Researcher: The target is DNA-binding protein HMf-1, with the sequence MSVELPFAPVDTIIRRNAGGLRVSAEATAELAERIQRRGASIAARATEGADAEGRKTLMPADFGVEEVVDPDALELPIAPVDRIARLDIDDRYRVSMDARIALAQLLEADADDIAEGATRLARHAGRRTIKAEDVRMYLELVE

The starting minibinder is SEAERRAFRLLRQPLEEMARRQAAAAANGGGDDDDDDDVQEHIDVEESLRSLMRYVAVVLERKAQ

This is the structural model for those sequences.
């Protein structure tokens, strides 16, 4: 599966949660892949709500988001997030601009949460580097 | 809770494995092939497990809301 998110924004997110630990490139790549899968799943579920209302345009409410943030406040770029939203949905659906921002907002919060958990796993294992296995283990623990 | 019991089972084994690796490294003199600077300090498995479980319990409770 090709990863839609650029490396640098995801790397920024994980490093801001790392508390001084090193961050392996593999951990950043894993985080990017995992939040992509989660974003595609979120968008696919959102189509069910739109369908029940007879709509083909996804809105922030379909993601459970009442108010979108200023997209300039997010590290995650909107265009890749739009591509993530479209990965597993029929191309009949449209994704409104505010829905793209809403998904980016959810995925960035999700990435911050995963990064904090991975950091704690690495630290309590006596390591100074966050590894891809920490990302995977955290998700195994809380999903 | 069942989610917390599952998390405990998942965490215990890898922490015990890390502690075994650290003990084995110490028994071999610690310096043979020691260019892996990632493993810094001896872990106390029970303390690490308690700390991680406190954190995971908070996360799981937050998700249940």
């Amino acid at each position: 599966m090709s990863v839609e998110l650029p490396f640098a924004p995801v790397d920024t997110i994980i490093r801001r949660n790392a508390g001084g630990l090193r961050v392996s490139a593999e951990a950043t790549a894993e985080l990017a892949e995992r939040i992509q899968r989660r974003g595609a799943s979120i968008a696919a579920r959102a189509t069910e709500g739109a369908d029940a209302e007879g709509r083909k345009t996804l809105m922030p409410a379909d993601f459970g988001v009442e108010e979108v943030v200023d997209p300039d406040a997010l590290e995650l770029p909107i265009a890749p997030v739009d591509r993530i939203a479209r990965l597993d949905i029929d191309d009949r659906y449209r994704v409104s601009m505010d829905a793209r921002i809403a998904l980016a907002q959810l995925l960035e919060a999700d990435a911050d949460d995963i990064a904090e958990g991975a950091t704690r796993l690495a630290r309590h294992a006596g390591r100074r580097t966050i590894k891809a296995e920490d990302v995977r283990m955290y998700l195994e623990l809380v999903e | 809770s069942e989610a917390e019991r599952r998390a405990f089972r998942l965490l215990r084994q890898p922490l015990e494995e890390m502690a075994r690796r650290q003990a084995a490294a110490a028994a071999n003199g610690g310096g043979d092939d020691d260019d892996d600077d990632d493993v810094q300090e001896h872990i106390d498995v029970e303390e690490s497990l308690r700390s991680l479980m406190r954190y995971v319990a908070v996360v799981l409770e937050r998700k249940a809301q």

Modeller: All structures and binding effects discussed here are computed, not measured.

Researcher: What does the first step, V39→D/L52→T in the binder, do?

Modeller: It is far inferior by the score, and the starting design remains the incumbent. Binder L52, in helix 3, lies against target R120, L121 and H124, while loop residue V39 only grazes target G126. The variant has no reliable placement. Smaller, polar threonine may cover that patch poorly, but the aspartate could also be responsible.

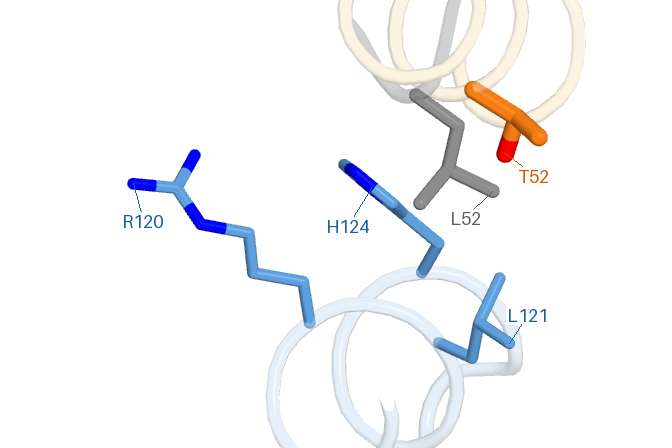
L52→T beside target R120, L121 and H124, with the old side chain gray, the new one orange and target residues blue. In every panel, a dashed line is a polar contact in that particular model; the description keeps to bonds found in a majority of the models.

Researcher: And S51→P, in helix 3?

Modeller: By the score it is far inferior, so it is dropped. Serine rests against target H124, whereas the proline variant finds no dependable binding position. Proline lacks a backbone amide hydrogen and probably distorts the helix.

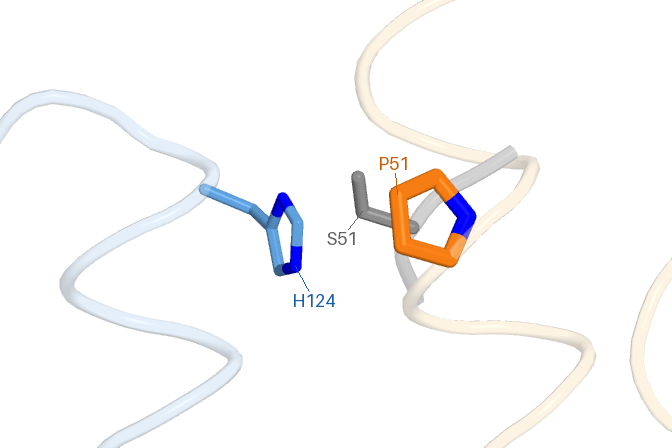
S51→P beside target H124.

Researcher: What about S51→V?

Modeller: That is superior by the score and becomes the incumbent. Valine keeps the contact with target H124, and a larger side chain plausibly covers more of the ring. Binder Y55 loses contact with target E116.

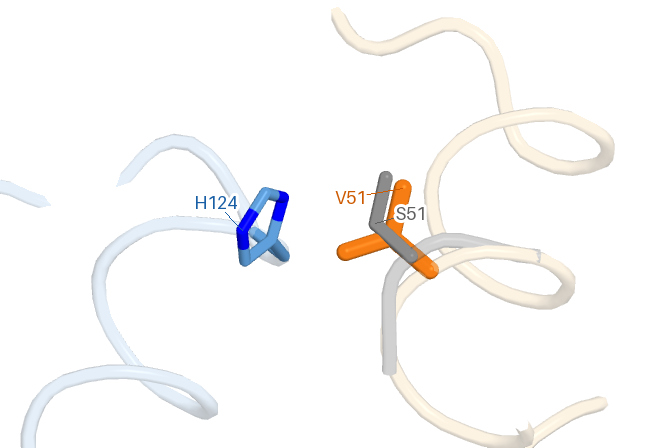
S51→V beside target H124.

Researcher: How does E41→N/L52→I fare?

Modeller: It is far inferior by the score and is discarded. Binder E41, in the loop, shares a backbone hydrogen bond with target G126, and L52 meets R120, L121 and H124. No trustworthy complex emerges for the variant. Isoleucine is just as hydrophobic as leucine, so shape may matter at 52, though the asparagine's effect cannot be separated.

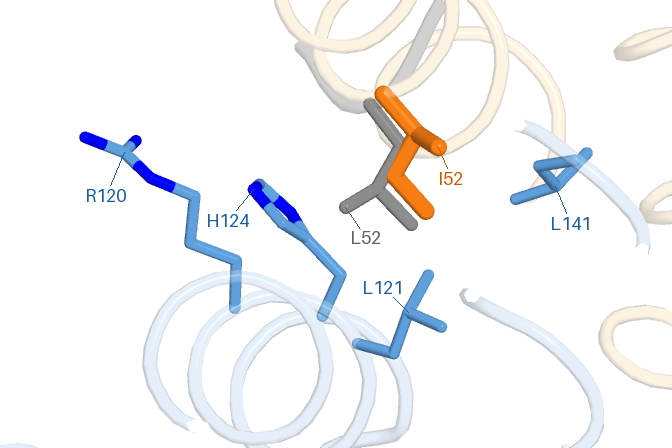
L52→I among target R120, L121, H124 and L141.

Researcher: And M18→Q/Q40→D?

Modeller: This pair is superior by the score, and both substitutions carry forward. In binder helix 1, M18 touches target R127, and Q18 reaches A125 too. In the loop, Q40 merely brushes target G126 and R127, while D40 settles against them. An acid may suit this arginine-rich loop, but neither substitution can claim the gain alone. Binder D38 meanwhile gives up some contacts with target R128 and T129.

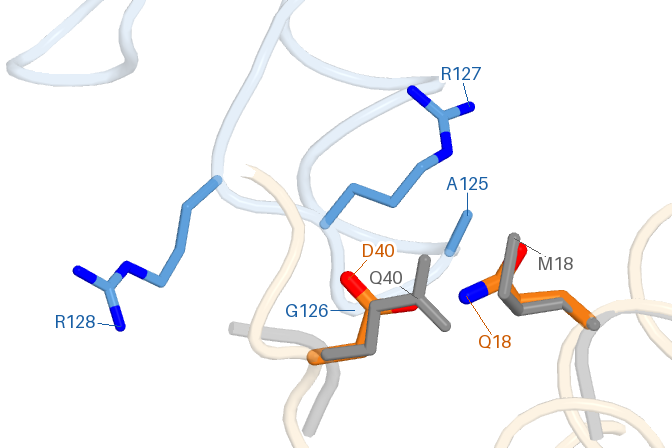
Q40→D and M18→Q near target A125, G126, R127 and R128.

Researcher: What comes of P14→F/E41→H?

Modeller: The result is superior by the score and takes over as incumbent. Binder P14 hardly reaches target M137, but F14 lies against both L121 and M137. Binder H41 keeps the backbone bond to target G126, leans on that residue and adds a hydrogen bond to R123's backbone. Binder Q18 gains hydrogen bonds to target R127 and E133, while L15 shifts from target A125 to H124, and L10 and L11 each lose a contact. Filling a hydrophobic patch and removing a proline from helix 1 could both help, as could the histidine.

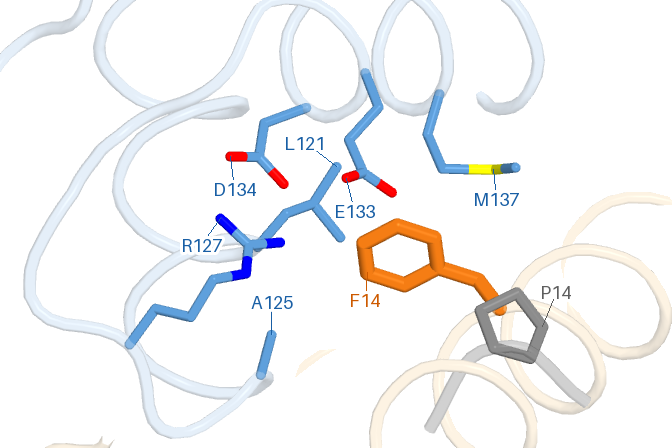
P14→F among target L121, A125, R127, E133, D134 and M137.

Researcher: What about D35→E/V51→E?

Modeller: It ties by the score, so the incumbent stays. Position 35, in binder helix 2, has no lasting target contact with either acid. E51 touches target H124 as valine does, suggesting that this position needs some bulk but not a purely hydrophobic side chain.

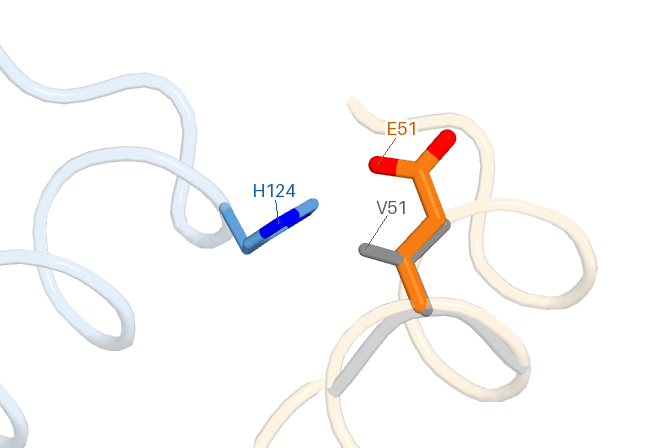
V51→E beside target H124.

Researcher: And D35→E/S48→E?

Modeller: The score shows no real difference, and neither is kept. Position 35 still makes no steady contact. In helix 3, glutamate at 48 both touches and hydrogen-bonds to target H124, just as serine does. Binder D38 gains a salt bridge to target R22, while H41 loses its bond to R123, so changes elsewhere may cancel.

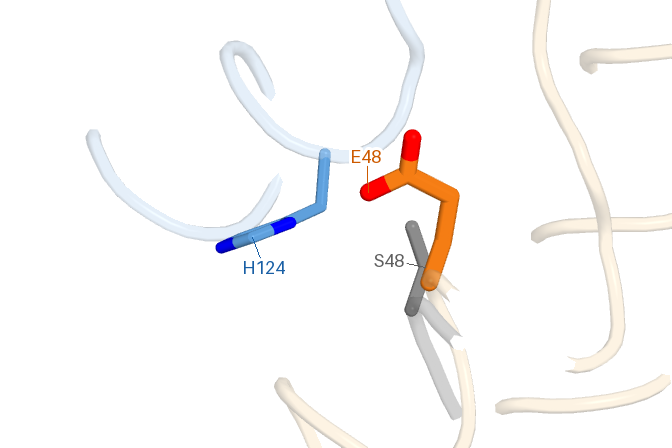
S48→E beside target H124.

Researcher: How about L10→F/Q18→K, both in helix 1?

Modeller: That step is far inferior by the score and is set aside. Binder L10 rests on target E140, and Q18 hydrogen-bonds to R127 and E133. The variant cannot be placed with confidence. Glutamine both donates and accepts hydrogen bonds, whereas lysine only donates and brings positive charge near R127. The bulkier phenylalanine might also crowd the interface.

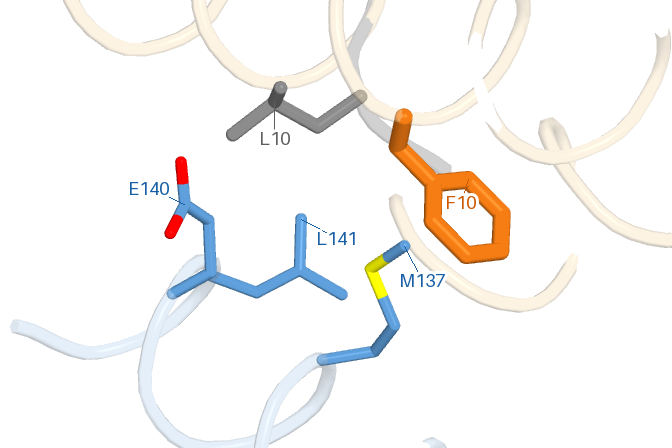
L10→F near target M137, E140 and L141.

Researcher: What happens with S48→E/V51→E together?

Modeller: They are level with the incumbent by the score, so it stands. Both glutamates preserve the contacts with target H124, and the extra charge brings no evident benefit. Binder H41 loses its hydrogen bonds to target R123 and G126, while L10 picks up target L141 and F14 picks up A125.

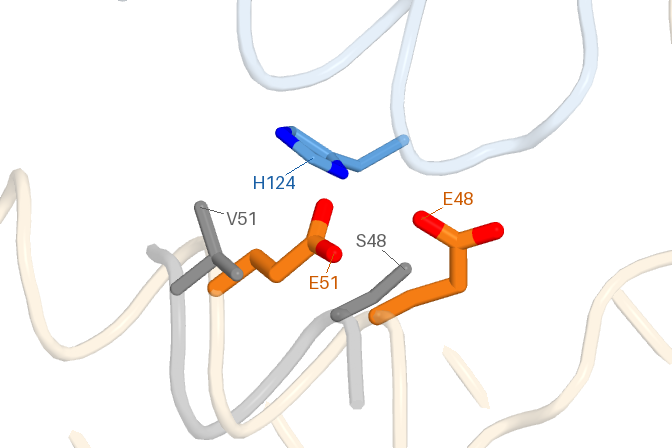
S48→E and V51→E beside target H124.

Researcher: And V39→I/S48→E?

Modeller: Another draw by the score, with nothing carried forward. Binder residue 39 hydrogen-bonds to target R128 through its backbone, which isoleucine can do as well as valine. E48 retains serine's contacts with target H124.

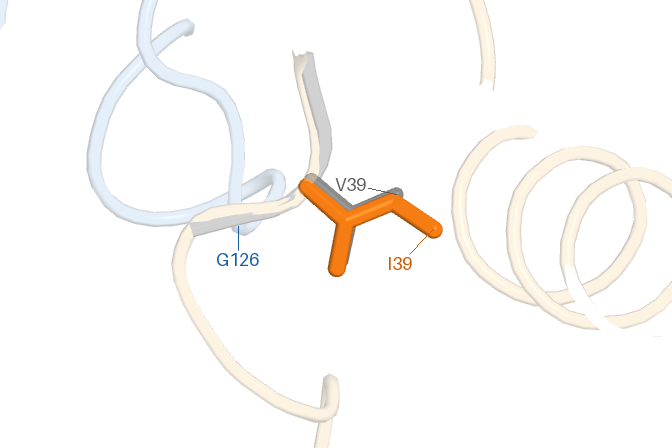
V39→I near target G126.

Researcher: What does F14→L/L52→F do?

Modeller: It comes out far inferior by the score, leaving the incumbent in place. Binder F14 and L52 both contact target L121, and exchanging their side chains leaves no credible binding arrangement. Leucine may underfill the space by target M137, or phenylalanine may crowd R120 and H124. The pair does not reveal which.

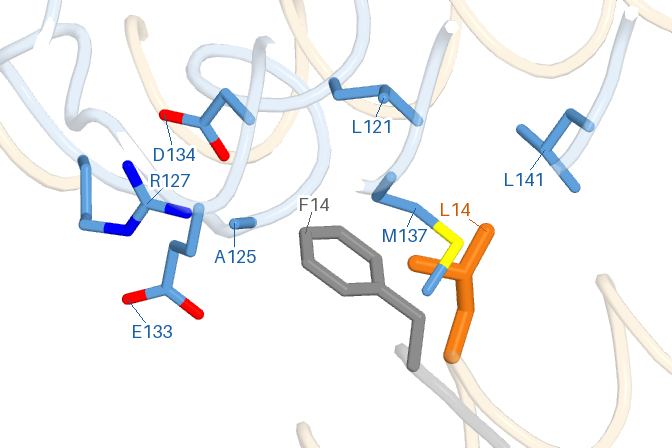
F14→L, laid onto the earlier design's pose, among target L121, A125, R127, E133, D134, M137 and L141.

Researcher: And Q18→W/L60→I?

Modeller: Far inferior by the score, this pair is dropped. Binder Q18 sits against target A125 between its partners R127 and E133, and L60, in helix 3, touches target V142. The variant's position is uncertain. Tryptophan is bulky and, like lysine, cannot reproduce glutamine's dual hydrogen bonding. That makes it the likelier cause, though isoleucine is not cleared.

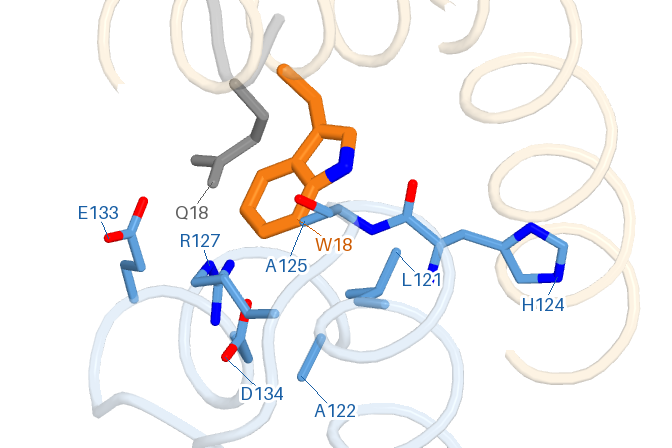
Q18→W, laid onto the earlier design's pose, among target L121, A122, H124, A125, R127, E133 and D134.

Researcher: What about S48→E/V58→A?

Modeller: By the score it is equivalent, and the incumbent holds. E48 again maintains the contacts with target H124. Position 58, in binder helix 3, has no persistent target partner with either side chain, so shortening it probably costs little.

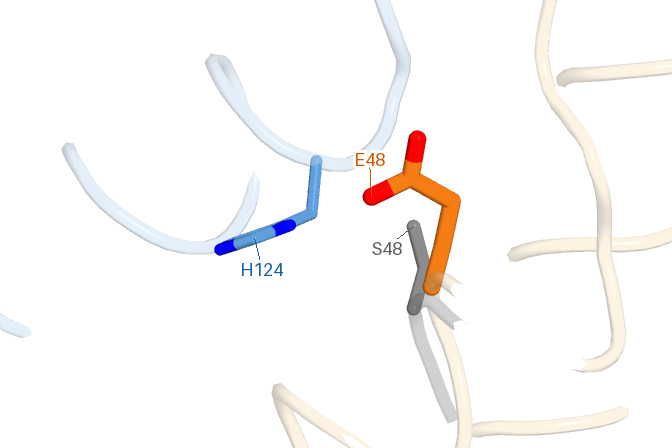
S48→E beside target H124.

Researcher: How does V39→I/V51→E compare?

Modeller: It matches the incumbent by the score and is not adopted. Binder I39 keeps the backbone bond to target R128, E51 stays against H124, and the other contacts are unchanged.

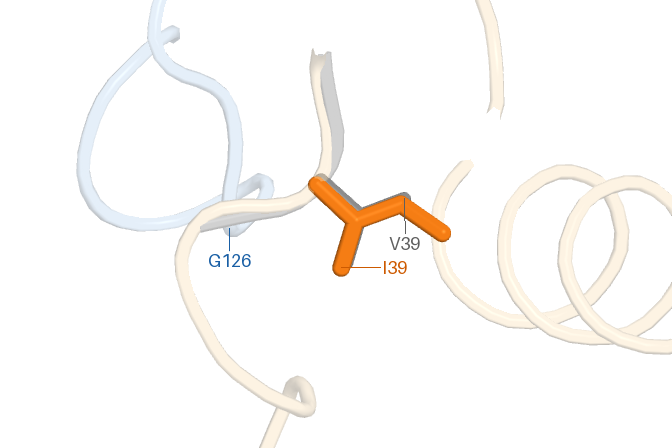
V39→I near target G126.

Researcher: And F14→Y/L60→F?

Modeller: The score is about even, so the incumbent remains. Binder Y14 keeps target L121 and M137, reaches A125, and adds hydrogen bonds to R127, D134 and the backbone of L121. F60 touches target V142 as leucine does. The contacts do not explain the lack of gain, though stripping water from a hydroxyl can offset its new bonds.

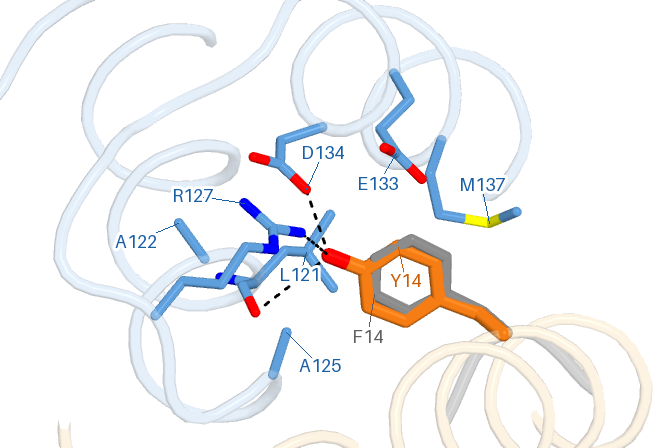
F14→Y among target L121, A122, A125, R127, E133, D134 and M137.

Researcher: What of K63→V, near the end of helix 3?

Modeller: It is essentially unchanged by the score and is not kept. Lysine lies against target V142, which the shorter valine scarcely reaches, so this peripheral contact appears dispensable.

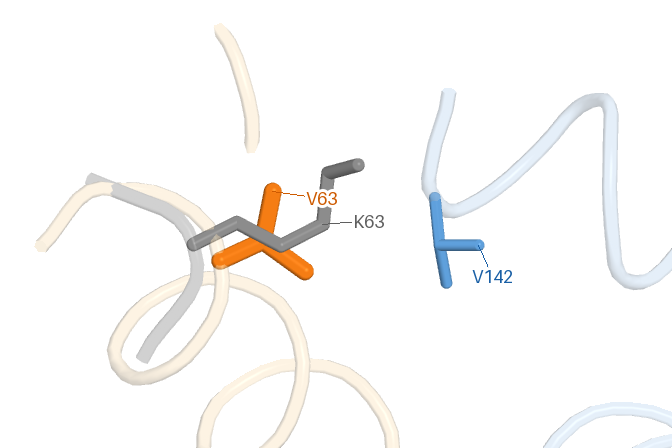
K63→V beside target V142.

Researcher: Which design is best overall?

Modeller: The one carrying P14→F/M18→Q/Q40→D/E41→H/S51→V. It is far superior to the start by the score, with a confidently predicted interface. Its sequence is SEAERRAFRLLRQFLEEQARRQAAAAANGGGDDDDDDDVDHHIDVEESLRVLMRYVAVVLERKAQ

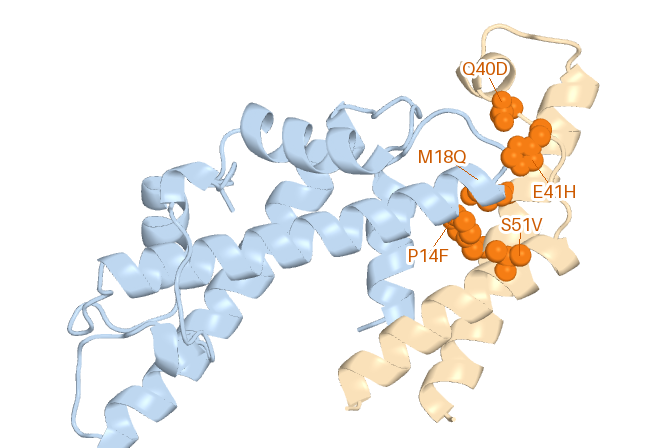
The whole final complex, with the target pale blue, the binder pale orange and the side chains that differ from the start as orange spheres.

Researcher: What does this target want from a binder?

Modeller: The predictions favor hydrophobic cover for target L121 and M137, with phenylalanine or tyrosine at binder 14 and leucine at 52. Binder L11, V56, V59 and L60 extend that cover over target L141 and V142, and R6 pairs with target E140. At binder 18, they favor glutamine bridging target R127 and E133. Binder residues 37 to 41 hold the target's G126 to T129 loop largely through backbone hydrogen bonds, with D40 pairing with R128. Beside target H124, serine or glutamate serves at binder 48, and valine or glutamate at 51. Positions 35, 58 and 63 tolerate the substitutions tried.

The clearest thing to avoid is proline at 51. Replacing L52, or putting lysine or tryptophan at 18, also accompanies large predicted losses, though always alongside a second substitution that may share the blame.